# A minibinder against a Nevskiaceae DUF2505 protein

The starting design was an 85-residue helical minibinder that sat with its third helix across a DUF2505 domain-containing protein from Nevskiaceae. All structures were modeled, so every binding effect is a prediction rather than a measurement.

Target: MTKHPMKTRYPAPAATVLRMLTDRDFHARKLEKLGLPKYEILDHAFDGQQFRIRIERRVPVTMPGGKKAGETTVINEEHWNLAERKGVVKVETKGMPLQMSCDSSIAEDGDGCVVTLDWSIEAKIPVVGGQFEKFVVNDIESRAADETRVALELLEDYR

Starting design: SKKITEKDRKKAKKKLKELRKEIKEVQIRIKKQGDKKDPANYRELKEILRILKRLRKRFKDDDEIAERIEGLITIVLFIIDQLFN

Structure prediction before any mutation:
Amino acid sequence: MTKHPMKTRYPAPAATVLRMLTDRDFHARKLEKLGLPKYEILDHAFDGQQFRIRIERRVPVTMPGGKKAGETTVINEEHWNLAERKGVVKVETKGMPLQMSCDSSIAEDGDGCVVTLDWSIEAKIPVVGGQFEKFVVNDIESRAADETRVALELLEDYR
Amino acid sequence: SKKITEKDRKKAKKKLKELRKEIKEVQIRIKKQGDKKDPANYRELKEILRILKRLRKRFKDDDEIAERIEGLITIVLFIIDQLFN
């Protein structure tokens, strides 16, 4: 199992960022702006304190060397507790012996806030499981800049 | 028959379980051999990959089976890339 911490600072109070993160439309708009239109929101609920969303995505299988890949189904289930300012994402990749989750927290930082992401990645693949986990970490890292850019753009609608 | 029958699906699922077991056995053998790049292991993985690609073509319209096949293909390609390239 590979643990991978990440941090992102947002130039807005934690309450503002949480308002964005617990808005159903934010999750859809983020995927659209990232060029990932093959998705479906399977489930969503928010009672002002507890947020839940399940999103199904069809994504190409990443191959070394950029070779053509088929598609697979990825299910993301995301939860936020607004009182604790903590979240959890669980990621299921259909057909893969891969378990991914991320524990998240938000803390105030001056006039902004810091979101901490604690990824846990386990690939149950003999011999090469650790290398596959590192490949997944590198994929997460390679996408982080674009995800942050899009989130910052969308954040302006929640101020 | 042109259509994929339930018998065909059952046979494919059984074959995929067998291939998963074969992939696991190759991986165990590689671990036991240490850093050796034994060509026999490479040839076995390539044969498994060839079978999986044939199954992928046949079951391209069956989402459940196609996803299982893509998963195994990804694992085999990753093993080949990390251990033999």
């Amino acid at each position: 199992m590979t643990k991978h911490p990440m941090k992102t600072r947002y130039p807005a109070p934690a309450a503002t960022v949480l308002r964005m993160l617990t808005d159903r439309d934010f999750h859809a708009r983020k995927l659209e702006k990232l060029g990932l239109p093959k998705y479906e929101i399977l489930d969503h609920a928010f009672d002002g304190q507890q947020f839940r969303i399940r999103i199904e995505r069809r994504v190409p299988v990443t191959m070394p060397g950029g070779k053509k890949a088929g598609e697979t189904t990825v299910i993301n289930e995301e939860h936020w507790n607004l009182a604790e300012r903590k979240g959890v994402v669980k990621v299921e990749t259909k057909g893969m012996p891969l378990q991914m989750s991320c524990d998240s927290s938000i803390a105030e930082d001056g006039d902004g806030c810091v979101v901490t992401l604690d990824w846990s990645i386990e690939a149950k693949i003999p011999v090469v499981g650790g290398q596959f986990e590192k490949f997944v970490v590198n994929d997460i890292e390679s996408r982080a800049a674009d995800e942050t850019r899009v989130a910052l753009e969308l954040l302006e609608d929640y101020r | 028959s042109k259509k994929i029958t339930e018998k065909d699906r059952k046979k494919a699922k059984k074959k995929l379980k067998e291939l998963r077991k074969e992939i696991k056995e190759v991986q165990i053998r590689i671990k036991k051999q240490g850093d050796k790049k034994d060509p026999a292991n490479y040839r076995e993985l390539k044969e498994i990959l060839r079978i999986l690609k044939r199954l992928r073509k046949r079951f391209k319209d069956d989402d459940e089976i196609a996803e299982r096949i893509e998963g195994l293909i990804t694992i085999v390609l990753f093993i080949i890339d990390q251990l033999f390239n």

On binder helix 3, E67 reached target R58, T73 and K94. Binder T74, I75 and L77 covered a nonpolar surface formed by target V61, M63, M96, P97 and I125. Further along, binder F78 lay against target V128, Q131, F132 and F135, while binder D81 and L83 met target P64 and V128, respectively. From helix 1, binder K24, Q27 and K31 touched the target loop at P126 and V127.

## Helix 3 along the target's strands and loops

Round 1 combined G71N and F78E, and predicted binding was greatly reduced. Binder G71 had grazed target G95 and M96, and F78 had rested beside the target's aromatic rings. The mutant could not be placed reliably. Crowding at 71 or a charge in nonpolar surroundings at 78 could be responsible.

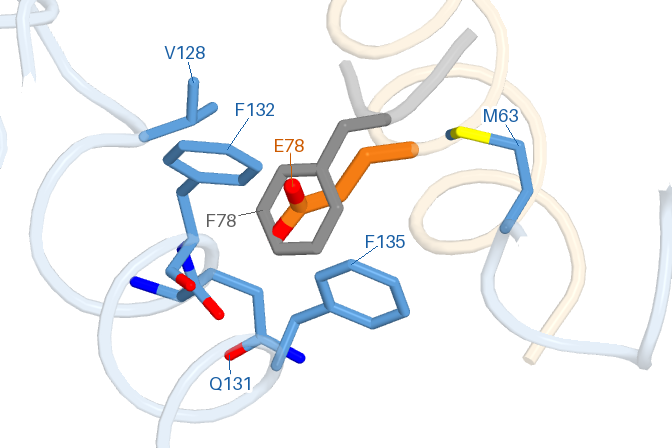
F78E, with the old side chain in gray, the new in orange, and target M63, V128, Q131, F132 and F135 in blue. In every panel, a dashed line is a polar contact in that particular model; some don't hold up in repeat predictions, and the text doesn't count them.

In round 2, E67L left predicted binding about the same. Leucine gave up the salt bridge to target R58 and the hydrogen bond to T73, but lay against T72, T73 and K94. That packing may have offset the lost polar contacts. The starting design remained the baseline.

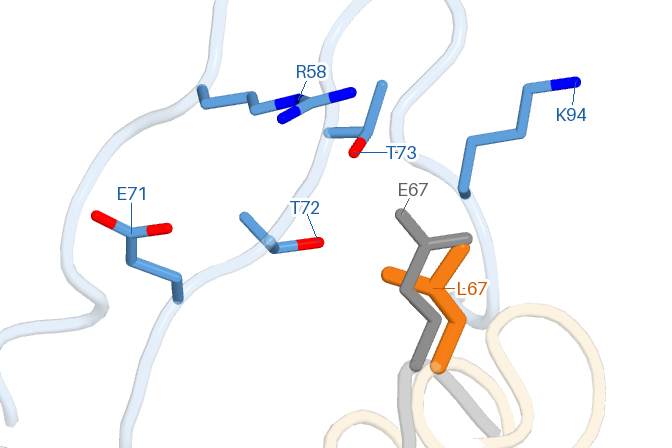
E67L beside target R58, E71, T72, T73 and K94.

D63R, in round 3, was predicted to strengthen binding greatly. The aspartate had no stable partner, whereas arginine formed a salt bridge with target E56 and a hydrogen bond to T73. Its reach and positive charge apparently outweighed repulsion from nearby target R58. Binder E70 and Q82 also engaged target G70 and Q131, although binder K31 left V127. This became the baseline.

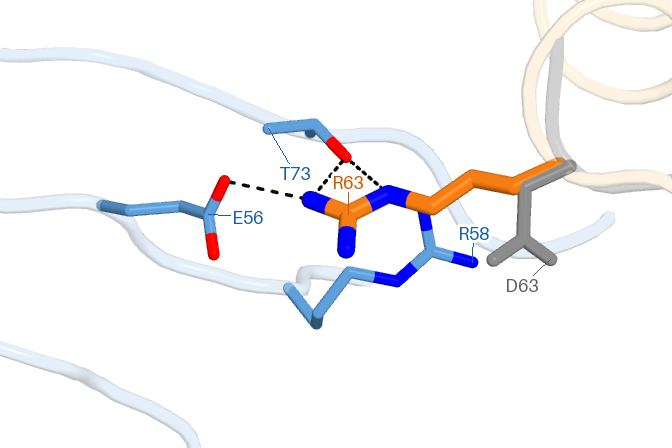
D63R with target E56, R58 and T73.

## The nonpolar face of helix 3 and its edges

Round 4 tried I75V, with little change in predicted binding. Both side chains met target P97 and I125, suggesting that the smaller branched residue covered this patch adequately. The baseline kept isoleucine.

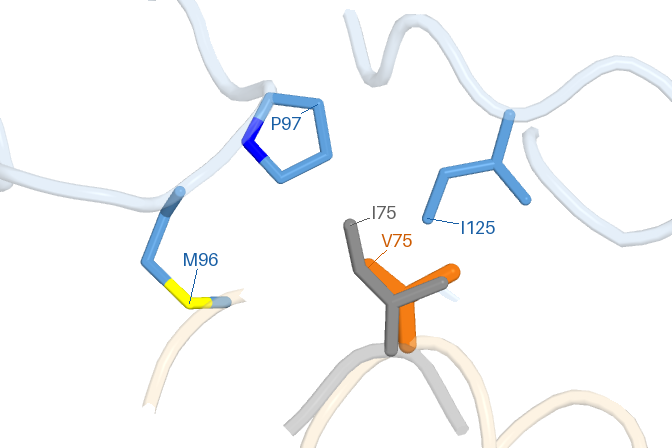
I75V near target M96, P97 and I125.

Predicted binding was reduced by T74Y in round 5. Tyrosine retained threonine's contacts with target V61, M63 and M96, reached A69 and F132, and hydrogen-bonded to the T62 backbone. However, binder E70 lost target G70, and binder F78 lost target F135. The bulky ring seems to have gained its contacts at its neighbors' expense.

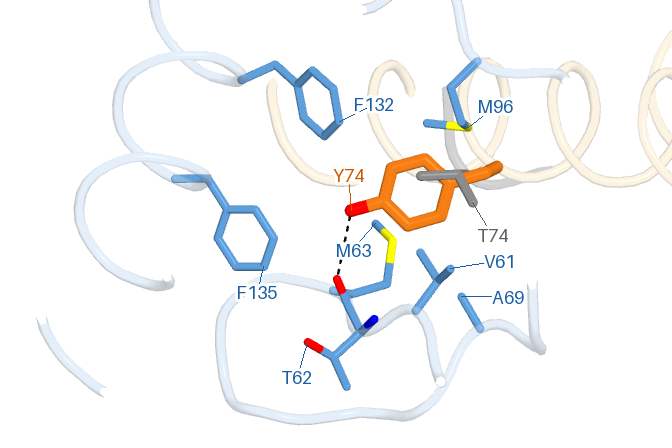
T74Y among target V61, T62, M63, A69, M96, F132 and F135.

Round 6 introduced F78A, which was predicted to weaken binding sharply. In the baseline, the ring fitted among target M63, P64, V128, Q131, F132 and F135. With alanine, no dependable bound arrangement emerged. A methyl group probably left too much of this largely hydrophobic pocket empty.

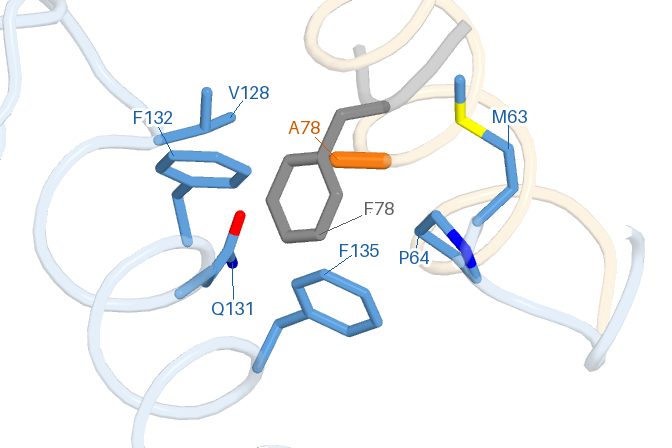
F78A facing target M63, P64, V128, Q131, F132 and F135.

E70I and F78Y together greatly reduced predicted binding in round 7. Isoleucine touched target V61, A69 and G70 but could not keep glutamate's hydrogen bond to the G70 backbone. Tyrosine stayed in the pocket yet lost target M63 and V128, perhaps to accommodate its hydroxyl. The cost could not be assigned to either mutation alone.

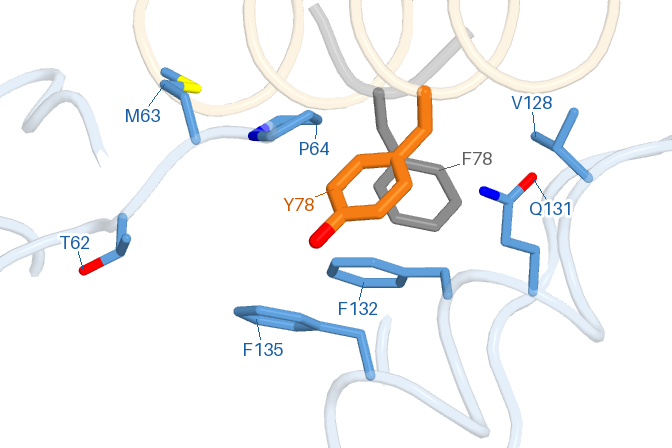
F78Y with target T62, M63, P64, V128, Q131, F132 and F135.

In round 8, Q82Y was predicted to weaken binding. Near the end of helix 3, tyrosine met target V128 and Q131 just as glutamine had, and binder T74 gained target F132. These contacts did not explain the decline.

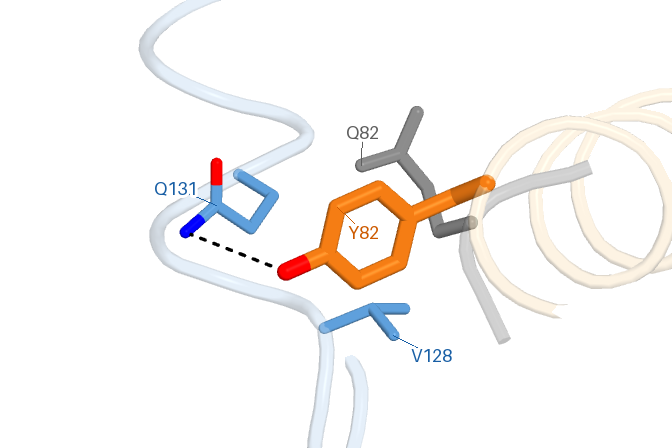
Q82Y next to target V128 and Q131.

Round 9 paired F78L with D81V, and predicted binding fell steeply. Binder F78 had filled its pocket while D81 only brushed target P64, and the mutant had no trustworthy placement. Leucine may lack the size and flat shape that the pocket favors, though the valine could also have contributed.

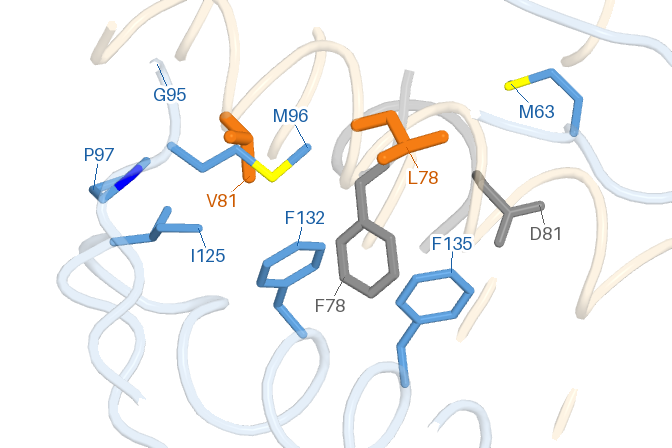
F78L and D81V with target M63, G95, M96, P97, I125, F132 and F135.

## Helix 3 from its polar end to the aromatic pocket

With E70M in round 10, predicted binding was reduced. Methionine spread over target V61, A69, G70, T72 and M96, and binder R56 and E67 gained hydrogen bonds to the target backbone. Glutamate's own bond to target G70 disappeared, however. This exposed stretch of backbone may prefer a polar partner at binder position 70.

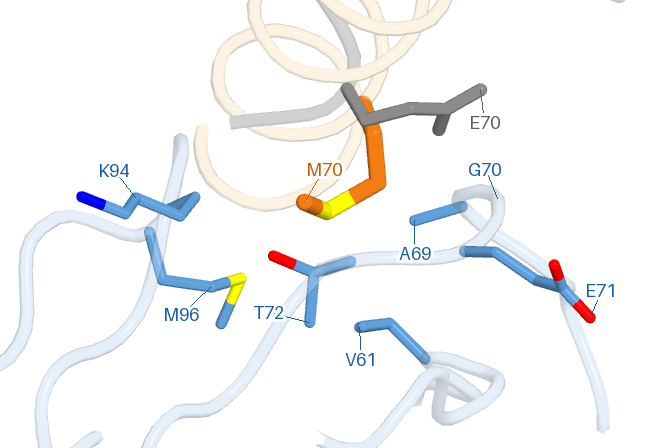
E70M against target V61, A69, G70, E71, T72, K94 and M96.

Round 11 made E70D and Q82N, a pair predicted to weaken binding. Each mutation kept the functional group but removed a methylene. Aspartate lost the hydrogen bond to target G70, while asparagine lost target V128 and only skimmed Q131. Insufficient reach at either site was a plausible cause.

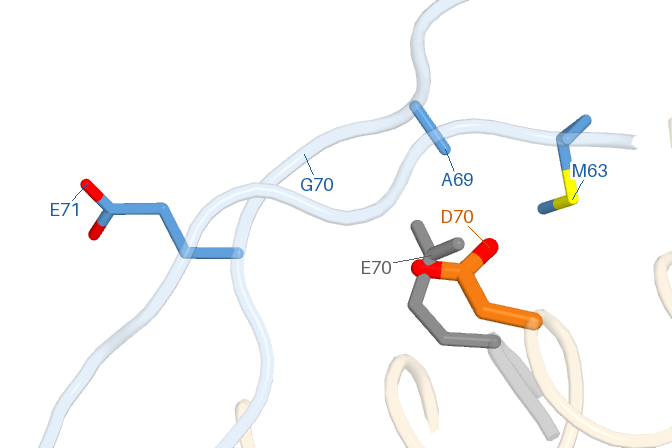
E70D near target M63, A69, G70 and E71.

R63K reduced predicted binding in round 12. Lysine preserved the salt bridge to target E56 and avoided R58, but lost the hydrogen bond to T73. Positive charge alone thus seemed insufficient, and arginine's broad guanidinium group may fit between these strand residues better.

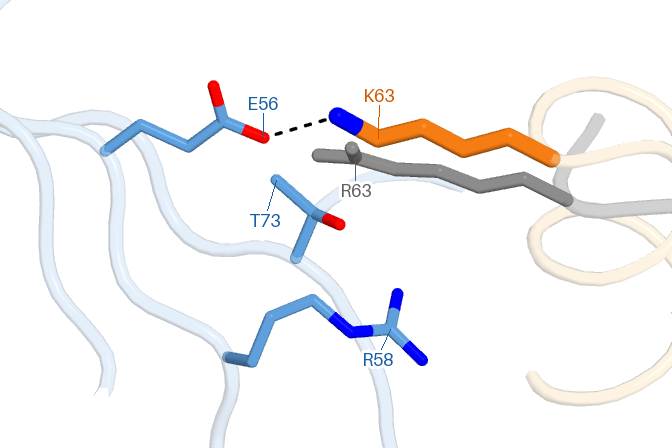
R63K beside target E56, R58 and T73.

Round 13 combined R63T and F78W, with a large loss in predicted binding. The complex could not be modeled with confidence. Threonine could not replace arginine's salt bridge to target E56, and tryptophan may have been too large for phenylalanine's pocket, but the two effects were not separated.

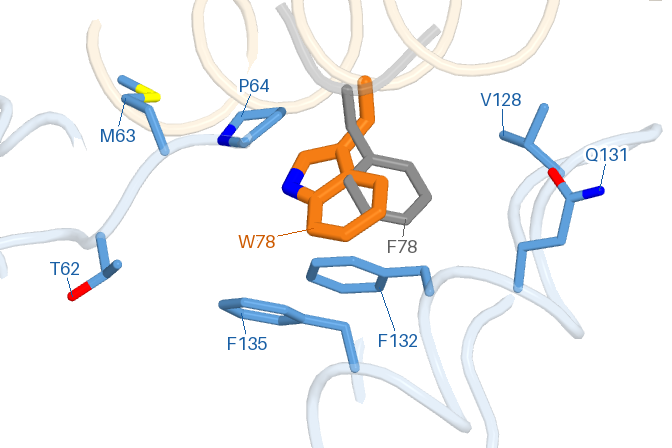
F78W among target T62, M63, P64, V128, Q131, F132 and F135.

After E67I and I79V in round 14, predicted binding was essentially unchanged. Binder position 67 lost target R58 and T73 but kept K94, while position 79 still just grazed target V128. Binder R63 and E70 lost their hydrogen bonds, so those bonds were not indispensable. New packing of binder K31 and L77 against target V127 and A69 may have compensated. The baseline still carried only D63R.

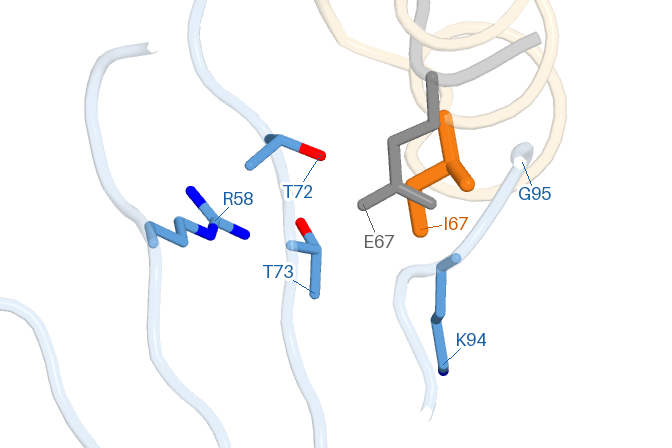
E67I with target R58, T72, T73, K94 and G95.

## Helix 1 and the target's P126 loop

Round 15 tested K24D, and predicted binding was greatly improved. In the baseline, lysine no longer held a steady contact, whereas aspartate rested against target P126. Binder Q27 and K31 both gained contact with target V127, Q27 also bonding to its backbone. The shorter, oppositely charged side chain may have let helix 1 settle against the loop, although it formed no salt bridge to the target. K24D joined the baseline.

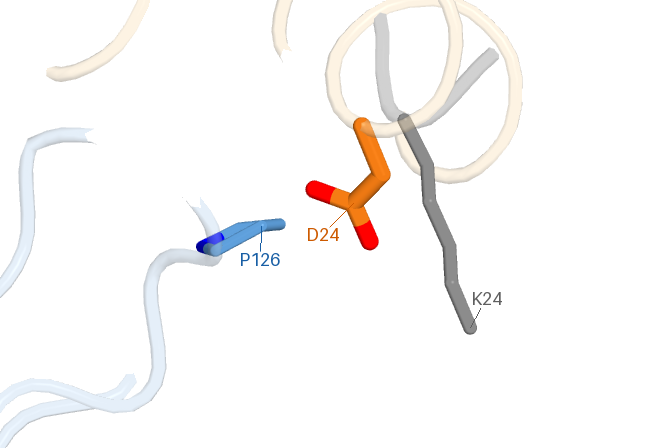
K24D alongside target P126.

## Around the rim and into the pocket

E70Q was predicted to strengthen binding in round 16. Glutamine kept contact with target G70, added V61, and hydrogen-bonded to the backbone of A69 instead of G70, while binder T74 lost target M63. A neutral amide has glutamate's reach and can both donate and accept hydrogen bonds, which may suit backbone bordered by nonpolar residues. The mutation was carried forward.

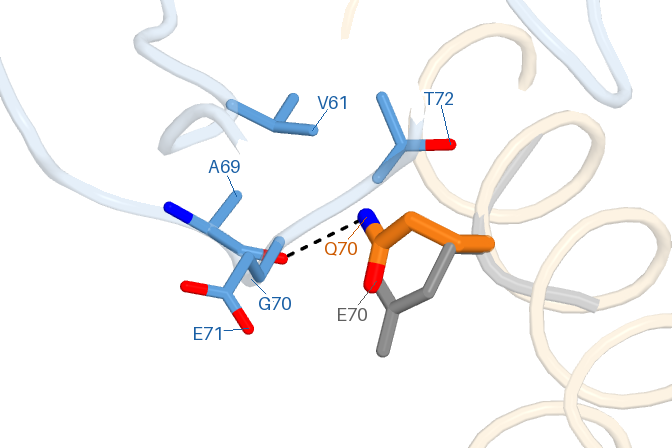
E70Q with target V61, A69, G70, E71 and T72.

Round 17 brought D35F and I79V, which improved predicted binding. In a binder loop, phenylalanine reached target V127 where aspartate had made no lasting contact. Position 79 remained at the fringe of target V128. The new hydrophobic contact was the likelier explanation, but D35F was never tested alone. Both mutations entered the baseline.

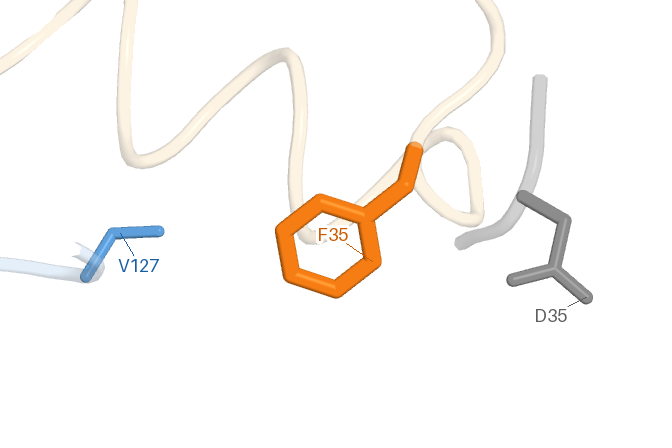
D35F next to target V127.

In round 18, R63E with F78N was predicted to weaken binding severely. No reliable bound structure resulted. Glutamate would put a negative charge where arginine had paired with target E56, and asparagine would put a small polar group in the aromatic pocket. Either could have been damaging, and neither was kept.

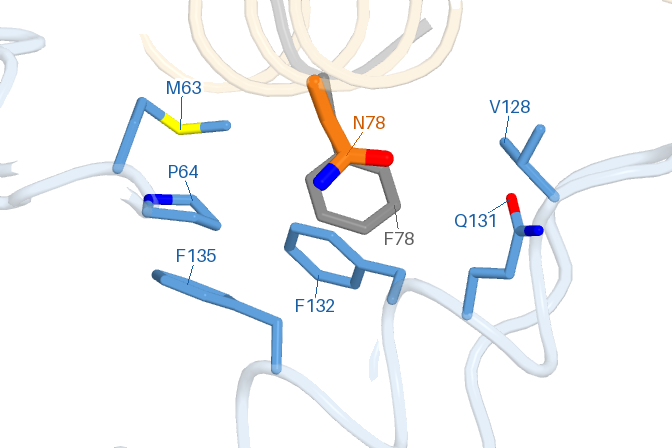
F78N facing target M63, P64, V128, Q131, F132 and F135.

## The whole interface

The best design came from round 17 and carried K24D, D35F, D63R, E70Q and I79V. Its predicted binding was far stronger than that of the start, and its interface was modeled with confidence.

Final design: SKKITEKDRKKAKKKLKELRKEIDEVQIRIKKQGFKKDPANYRELKEILRILKRLRKRFKDDREIAERIQGLITIVLFVIDQLFN

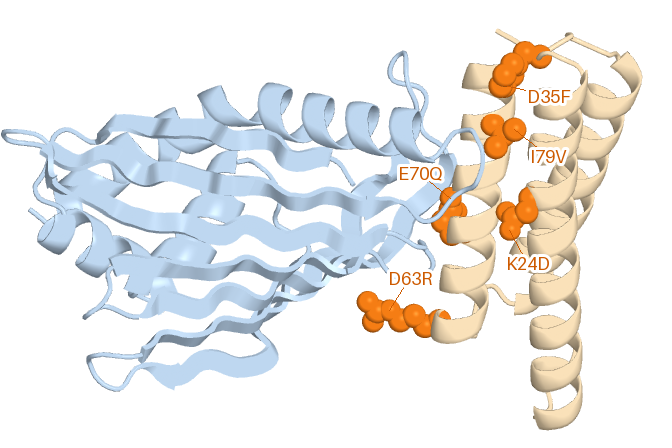
The final complex, with the target in pale blue, the binder in pale orange, and side chains that differ from the start as orange spheres.

The predictions favored a binder anchored by phenylalanine at 78, seated beside target F132 and F135 and supported by compact T74 and a branched nonpolar residue at 75. Around that core, they preferred arginine at binder position 63 for target E56 and T73, and glutamine at 70 for the target's exposed backbone. The target's P126 and V127 loop was best served by binder D24 with Q27 and K31, probably helped by F35. Binder position 67 tolerated nonpolar replacements, and 82 did best as glutamine.

On the binder, the predictions argued against tyrosine at 74 or 82, lysine in place of R63, and nonpolar or possibly shorter side chains at 70. Above all, they favored leaving F78 alone, since every variant that replaced it, singly or with another mutation, was predicted to bind far more weakly.